The target is the HicB-like antitoxin of toxin-antitoxin system domain-containing protein.

Target sequence: MEETYRFSAVVQKEGKWYVSWCPELDIASQGETIEEAIENLKEALELYLEDEDAQIPAAGQVFTTTVEVSSHAKTSHPVSS

Starting nanobody, numbered sequentially along the chain: EVQLVESGGGLVQAGGSLRLSCAASGFTSPAIIFTWYRQAPGKEREWVAAITWLGLTDYADSVKGRFTISRDNSKNTVYLQMNSLKPEDTAVYYCNVLLYSRSTGRRDYWGQGTQVTVSS

Here is the predicted structure of the unmutated complex.
Amino acid sequence: MEETYRFSAVVQKEGKWYVSWCPELDIASQGETIEEAIENLKEALELYLEDEDAQIPAAGQVFTTTVEVSSHAKTSHPVSS
Amino acid sequence: EVQLVESGGGLVQAGGSLRLSCAASGFTSPAIIFTWYRQAPGKEREWVAAITWLGLTDYADSVKGRFTISRDNSKNTVYLQMNSLKPEDTAVYYCNVLLYSRSTGRRDYWGQGTQVTVSS
Repeated sequence: MEETYRFSAVVQKEGKWYVSWCPELDIASQGETIEEAIENLKEALELYLEDEDAQIPAAGQVFTTTVEVSSHAKTSHPVSS
Repeated sequence: EVQLVESGGGLVQAGGSLRLSCAASGFTSPAIIFTWYRQAPGKEREWVAAITWLGLTDYADSVKGRFTISRDNSKNTVYLQMNSLKPEDTAVYYCNVLLYSRSTGRRDYWGQGTQVTVSS
């Protein structure tokens, strides 16, 4: 009997690529499309789980939501010149 | 702590080549995207090239065909091979790394830069 695990995947656009991130295991991957980024993350997670010493976090540890914030000025990256 | 150390800059004649290196350390998460930026005096910082953990690359139009980004994941090091250099490539070149971590979320980190000067 095979075990099925469910992990969170957070996908963000980074330039022309998408980065996928599993917060539960702190594993990330990327792709040229959202779907590819998720598939590559799935492969990374499957590889992680093949390790006999893999730590599997308790279920229900990640929650997602949105918050509304106000801003008076935009923050920029520090730049040395 | 996260550290990025660039090296390989210098003075070179137009048409010449340089190879920049950026060694990254101080983190356990995979370095998801390395990016090279550059900034010439009096100009805005310019995105130059980026490479993903899996080896996908992208380049600014102004450097396509002349610059090649590569990485060595075992050394957590990214390289920028710059060929056919032009005076307009003169700038301070900065290395950037993008990390995702539970403790900090999405964060990028910057090196201190290395000067590239191309004389005509």

Every structure and outcome here reflects a computed view of the interface, not a lab measurement.

## Variant 1: T57E

T57, in the binder's CDR2 loop, only grazed target K16 and W17. T57E left the predicted grip about where it was. The glutamate brushed the same pair without forming a salt bridge, so the starting design remained the current lead.

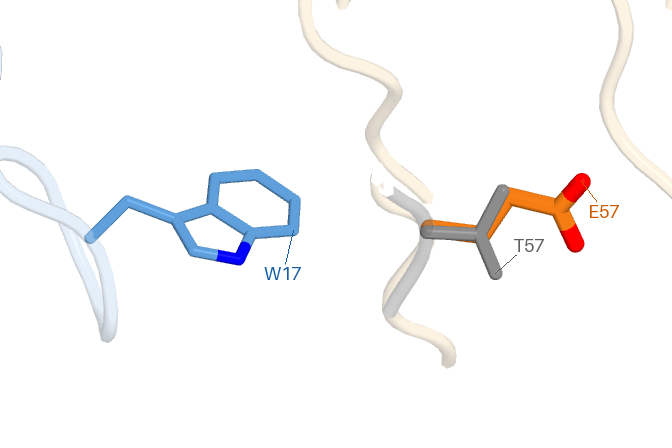
T57E beside target W17, with the old side chain gray, the new one orange and the target blue. Each close-up shows one of several predicted models, with close polar atoms joined by dashes; the text goes by what most predictions agree on, which may be fewer bonds.

## Variant 2: S103A

S103, in CDR3, had no stable contact with the target. The binder with S103A roughly matched the current lead in the predictions. Alanine found no partner either, and the mutation was set aside.

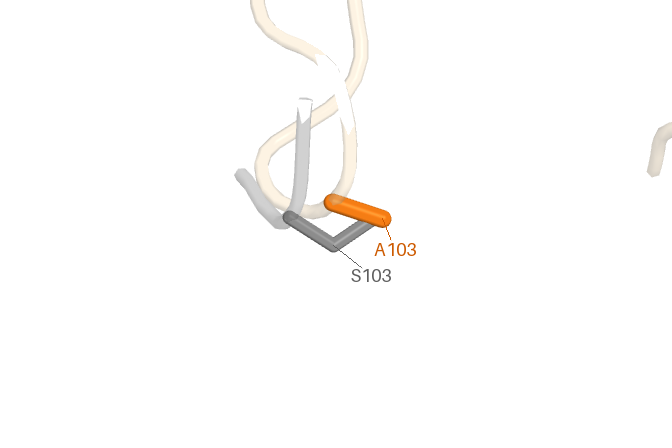
S103A, with no target residue close enough to draw.

## Variant 3: I32S

I32, in CDR1, rested against target V19 and A28. With I32S installed, the nanobody was predicted to be an inferior binder. Serine lost both contacts, and although CDR2 gained a few, binder I33 let go of target W17 and binder Y100 of target Q12. A small polar side chain probably covered this hydrophobic patch poorly.

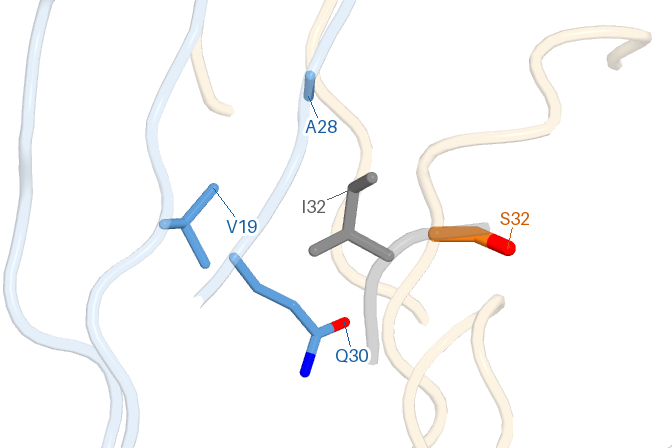
I32S with target V19, A28 and Q30.

## Variant 4: T52I + Y100F + D108Y

Binder T52 lay against target W17 and Q30, while D108 had no regular partner. Binder Y100 hydrogen-bonded to target Q12 and E14 and leaned on V19 and W21. Judged against the current lead, this variant's modelled hold was far looser. No reliable binding arrangement emerged. Losing the tyrosine hydroxyl may have mattered, but that change was not isolated.

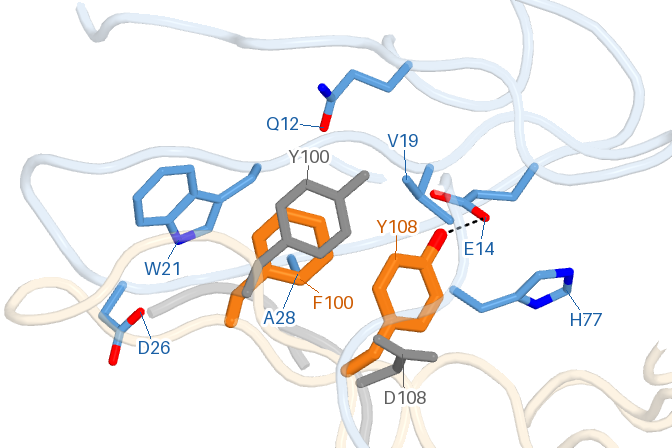
Y100F + D108Y, with target residues including Q12, E14, V19 and W21.

## Variant 5: A50G + L98F + D108E

Binder A50 touched target W17, binder L98 touched target E14, and D108 made no lasting contact. Predicted binding was severely impaired, and the nanobody could not be placed with confidence. Glycine may have left a gap beside the tryptophan, or phenylalanine may have crowded the glutamate.

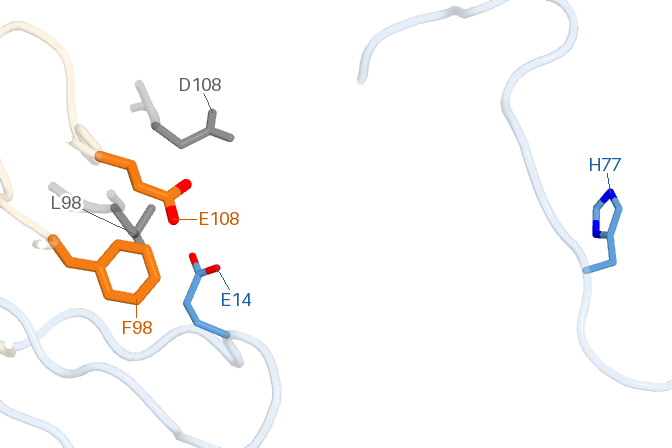
L98F + D108E with target E14 and H77.

## Variant 6: D58S

D58, in CDR2, sat against target K16 and W17 and formed a salt bridge with the lysine. D58S alone greatly loosened the predicted grip, leaving no dependable complex. Serine is shorter and uncharged, which suggests that the charge pair was an important anchor.

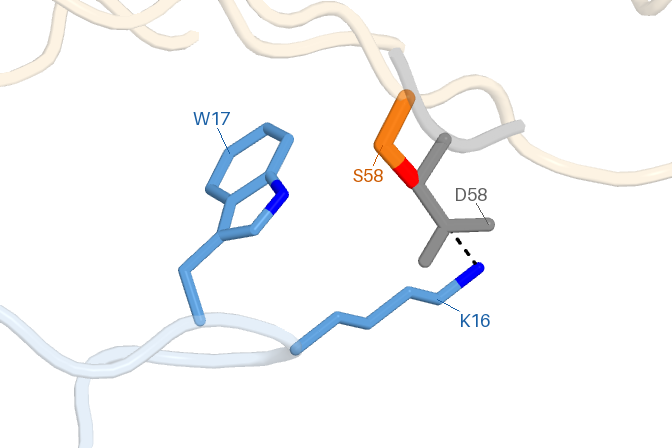
D58S with target K16 and W17.

## Variant 7: T57Y + R102Y + D108I

Binder T57 and D108 contributed little contact. Binder R102 hydrogen-bonded to the backbone of target P23 and E24, and held D26 through packing and a backbone hydrogen bond. The variant was predicted to roughly match the current lead, which stayed in place.

Y102 kept only the contacts with target D26, Y57 skimmed target W17, and I108 stayed unengaged. Binder I33 also lost target E14. The arginine's extra bonds seemed dispensable in this combination.

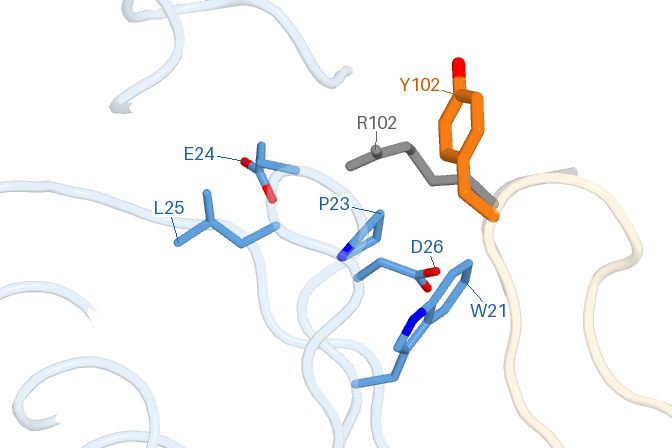
R102Y with target W21 and P23 through D26.

## Variant 8: F34M

F34, in CDR1, made no consistent contact with the target. With F34M installed, the nanobody was predicted to be a superior binder, and it became the current lead. Methionine made no such contact either, so the contacts do not explain the gain.

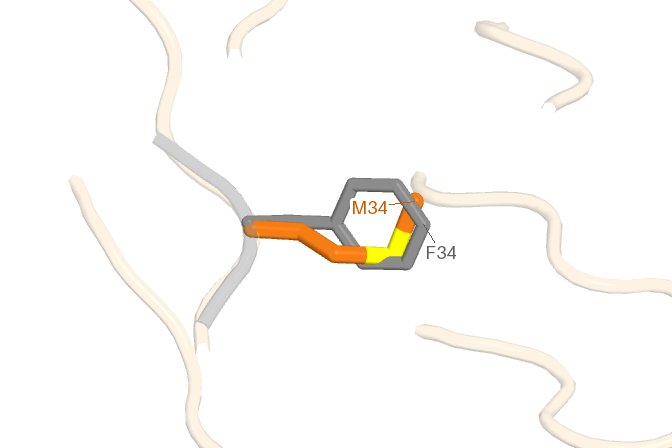
F34M, with no target residue near enough to show.

## Variant 9: L56W + R102M + R106Y

Binder L56 lay along target W17, G31 and E32. In CDR3, R102 engaged target P23, E24 and D26, and R106 formed a salt bridge with target E14. The variant's computed hold was far looser than the current lead's, with no trustworthy placement. The bulky tryptophan or the loss of arginine contacts could have been responsible.

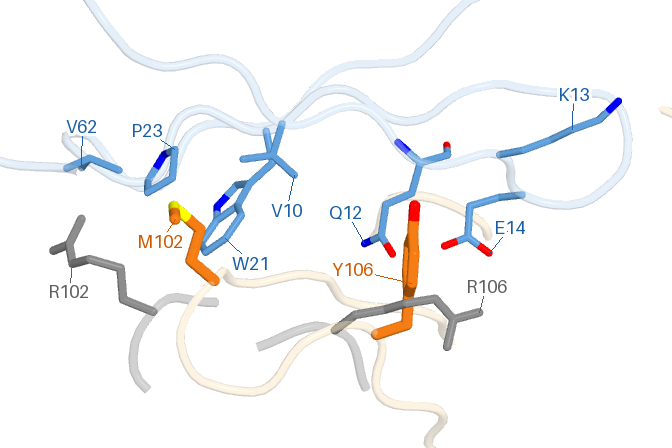
R102M + R106Y laid onto the earlier design's pose, near target Q12, E14, W21 and P23.

## Variant 10: L56I

This mutation changed only the binder leucine that spanned target W17, G31 and E32. Predicted binding was impaired. Isoleucine kept W17 but lost the other two, perhaps because it branches closer to the backbone and fills the space differently.

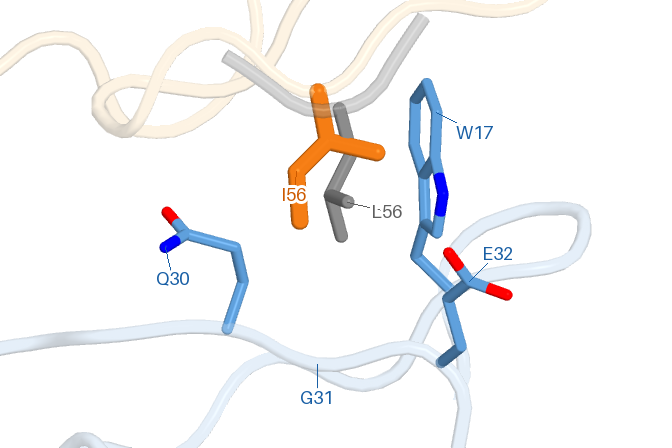
L56I with target W17, Q30, G31 and E32.

## Variant 11: T52F + T57Q + Y100F

Binder T52 met target W17 and Q30, T57 brushed that tryptophan, and Y100 bonded to target Q12 and E14. Together, the mutations sharply loosened the predicted grip, and no convincing complex formed. As in variant 4, a larger residue at 52 accompanied the loss of the hydroxyl at 100, so crowding and missing hydrogen bonds were both plausible causes.

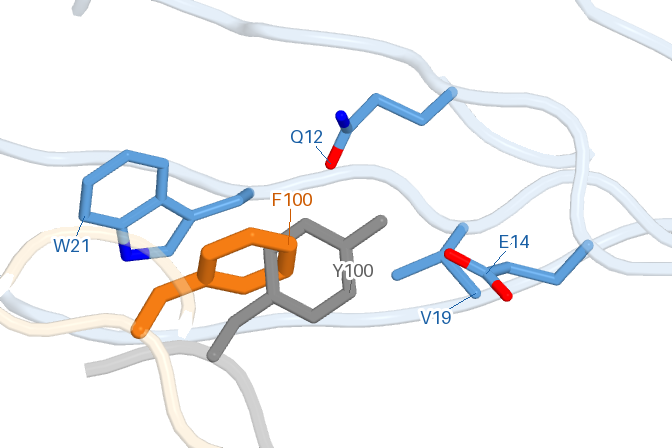
Y100F with target Q12, E14, V19 and W21.

## Variant 12: I51H + L98N + R106N

Binder I51 lightly touched target W17, while L98 and R106 both pressed against target E14. The variant badly underperformed the current lead in the predictions, and its position was uncertain. The asparagines probably stripped E14 of both nonpolar cover and a charge partner, though the histidine may also have hurt.

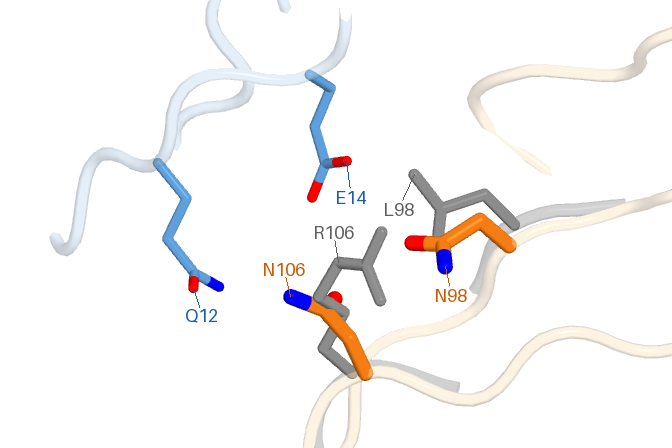
L98N + R106N laid onto the earlier design's pose, with target Q12 and E14.

## Variant 13: S29T + I33V + R106Y

Binder S29 grazed target D26, I33 contacted target E14 and W17, and R106 paired with that same glutamate. With these mutations installed, the nanobody was predicted to be a far inferior binder, without a settled pose. Every variant that replaced R106 fared this way, which pointed to its salt bridge, although none changed it alone.

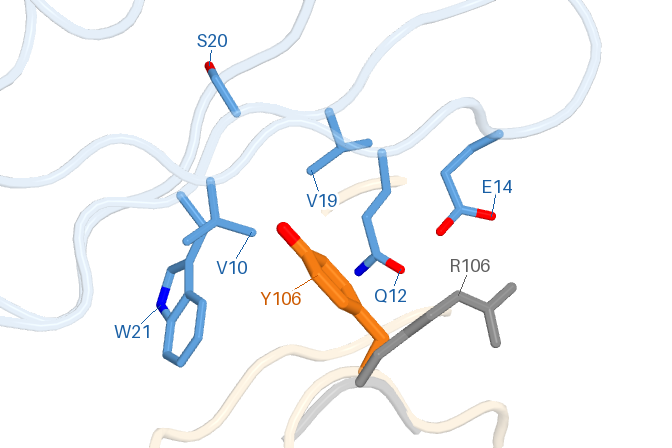
R106Y laid onto the earlier design's pose, near target Q12, E14, V19 and W21.

## Variant 14: S29N + W53I + L56I

Binder S29 just reached target D26, W53 made a backbone hydrogen bond to target Q30, and L56 covered target W17, G31 and E32. Judged against the current lead, the modelled hold was firmer, and all three mutations were carried forward.

N29 now hydrogen-bonded to target D26, I53 skimmed target A28 and S29, and I56 kept only target W17. Binder T52 gained a hydrogen bond to target Q30, while I33 lost target E14. Since L56I alone had hurt, one or both of its companions probably supplied the benefit, perhaps through the new hydrogen bonds.

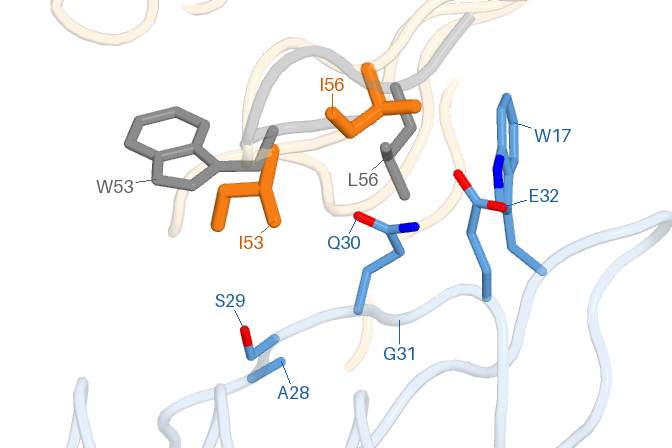
W53I + L56I with target W17 and A28 through E32.

## Variant 15: T52D + D58E + Y100N

Binder T52 hydrogen-bonded to target Q30, D58 paired with target K16, and Y100 spanned target Q12, E14, V19 and W21. Predicted binding was heavily impaired, with no credible arrangement. Losing the aromatic ring was one likely cost, but the new charge at 52 or the longer acid at 58 could have contributed.

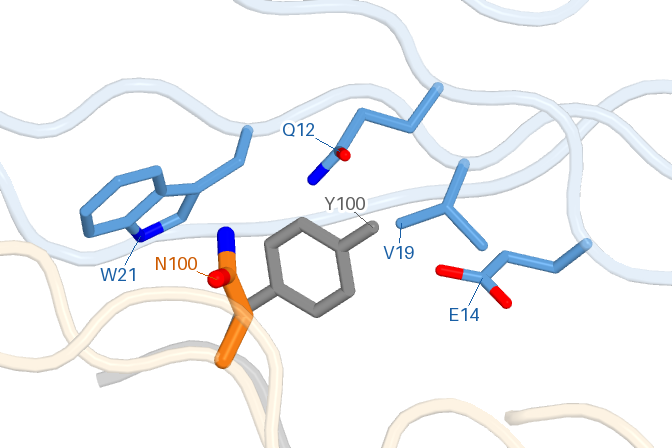
Y100N laid onto the earlier design's pose, with target Q12, E14, V19 and W21.

## Variant 16: N29Q + T52A + R102N

Binder N29 bonded to target D26, T52 to target Q30, and R102 to target P23, E24 and D26. These mutations loosened the predicted grip.

Q29 preserved its bond, A52 kept its packing but lost its bond, and N102 lost the link to target E24. Those losses may have outweighed a new backbone bond from binder L54 to target Q30.

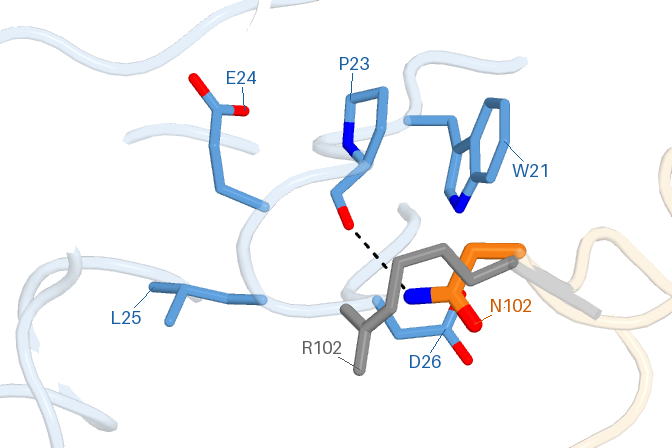
R102N with target W21 and P23 through D26.

## Variant 17: I32V + L54V + Y100E

Binder I32 touched target V19, A28 and S29, L54 met target Q30 and N40, and Y100 bridged target Q12, E14, V19 and W21. The variant was predicted to fall far short of the current lead, and its contacts could not be reliably assigned. Y100E was the likeliest culprit, since it removed a ring and would put a negative charge near target E14.

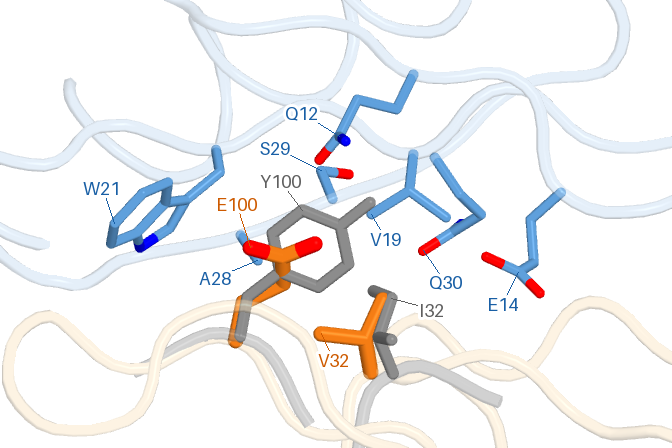
I32V + Y100E, with target residues including Q12, E14, V19, W21 and A28.

## Variant 18: I32V + T57E + S103A

Binder I32 rested on target V19, A28 and S29, T57 grazed target W17, and S103 had no stable partner. With these mutations installed, the nanobody was predicted to be a superior binder and became the current lead.

V32 kept only target V19, binder I53 settled against target S29, and E57 and A103 added no contacts. Those last two had each been neutral in the starting design. The smaller valine may have let I53 move closer, but no single mutation could be credited.

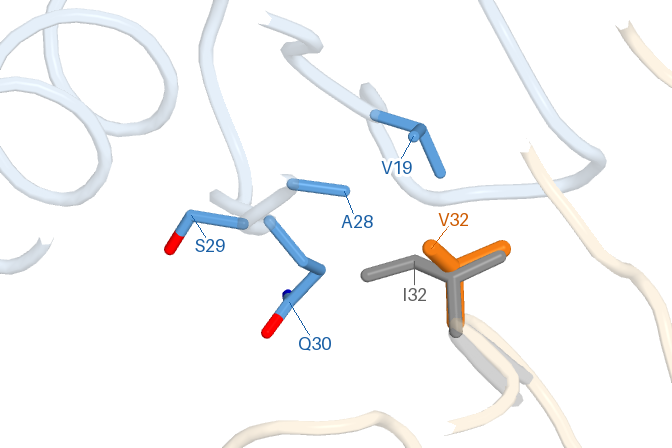
I32V with target V19, A28, S29 and Q30.

## What this target wants

The best design was variant 18, carrying S29N + I32V + F34M + W53I + L56I + T57E + S103A. It was predicted to bind far better than the start, with a confidently modelled interface.

Final sequence: EVQLVESGGGLVQAGGSLRLSCAASGFTNPAVIMTWYRQAPGKEREWVAAITILGIEDYADSVKGRFTISRDNSKNTVYLQMNSLKPEDTAVYYCNVLLYSRATGRRDYWGQGTQVTVSS

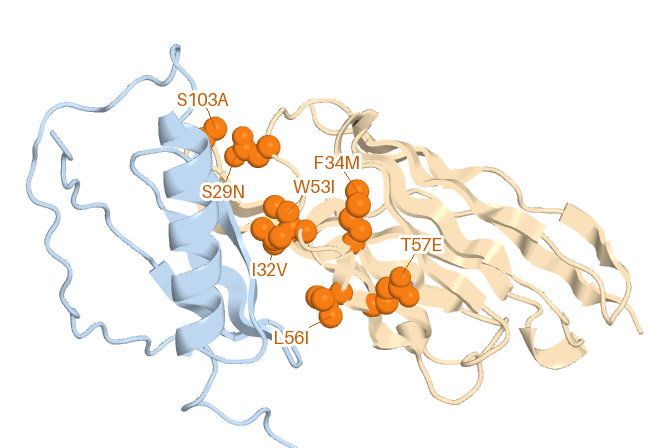
The final complex, with the target pale blue, the binder pale orange and side chains that differ from the start as orange spheres.

The predictions favor a binder that surrounds target W17, here with I33, A50, T52, I56 and D58, and answers the nearby charges. Aspartate at 58, opposite target K16, has the most direct support. They also favor keeping L98 and R106 against target E14, and a tyrosine at 100 to cover target V19 and W21 while bonding to Q12 and E14, though that evidence comes from combined mutations.

Along target D26 to Q30, the favored pattern is a hydrogen-bonding asparagine at binder position 29, valine or isoleucine at 32, and threonine at 52, with I53 and L54 adding nonpolar contact. Binder position 102 holds target D26 as either arginine or tyrosine. Methionine is preferred at 34 for reasons the contacts do not reveal, while 57 and 103 tolerate change.

The predictions argue against serine at 32 or 58, bulk or charge at 52, and giving up Y100 or R106. Context matters too: L56I was unfavorable alone, yet it was part of the best design.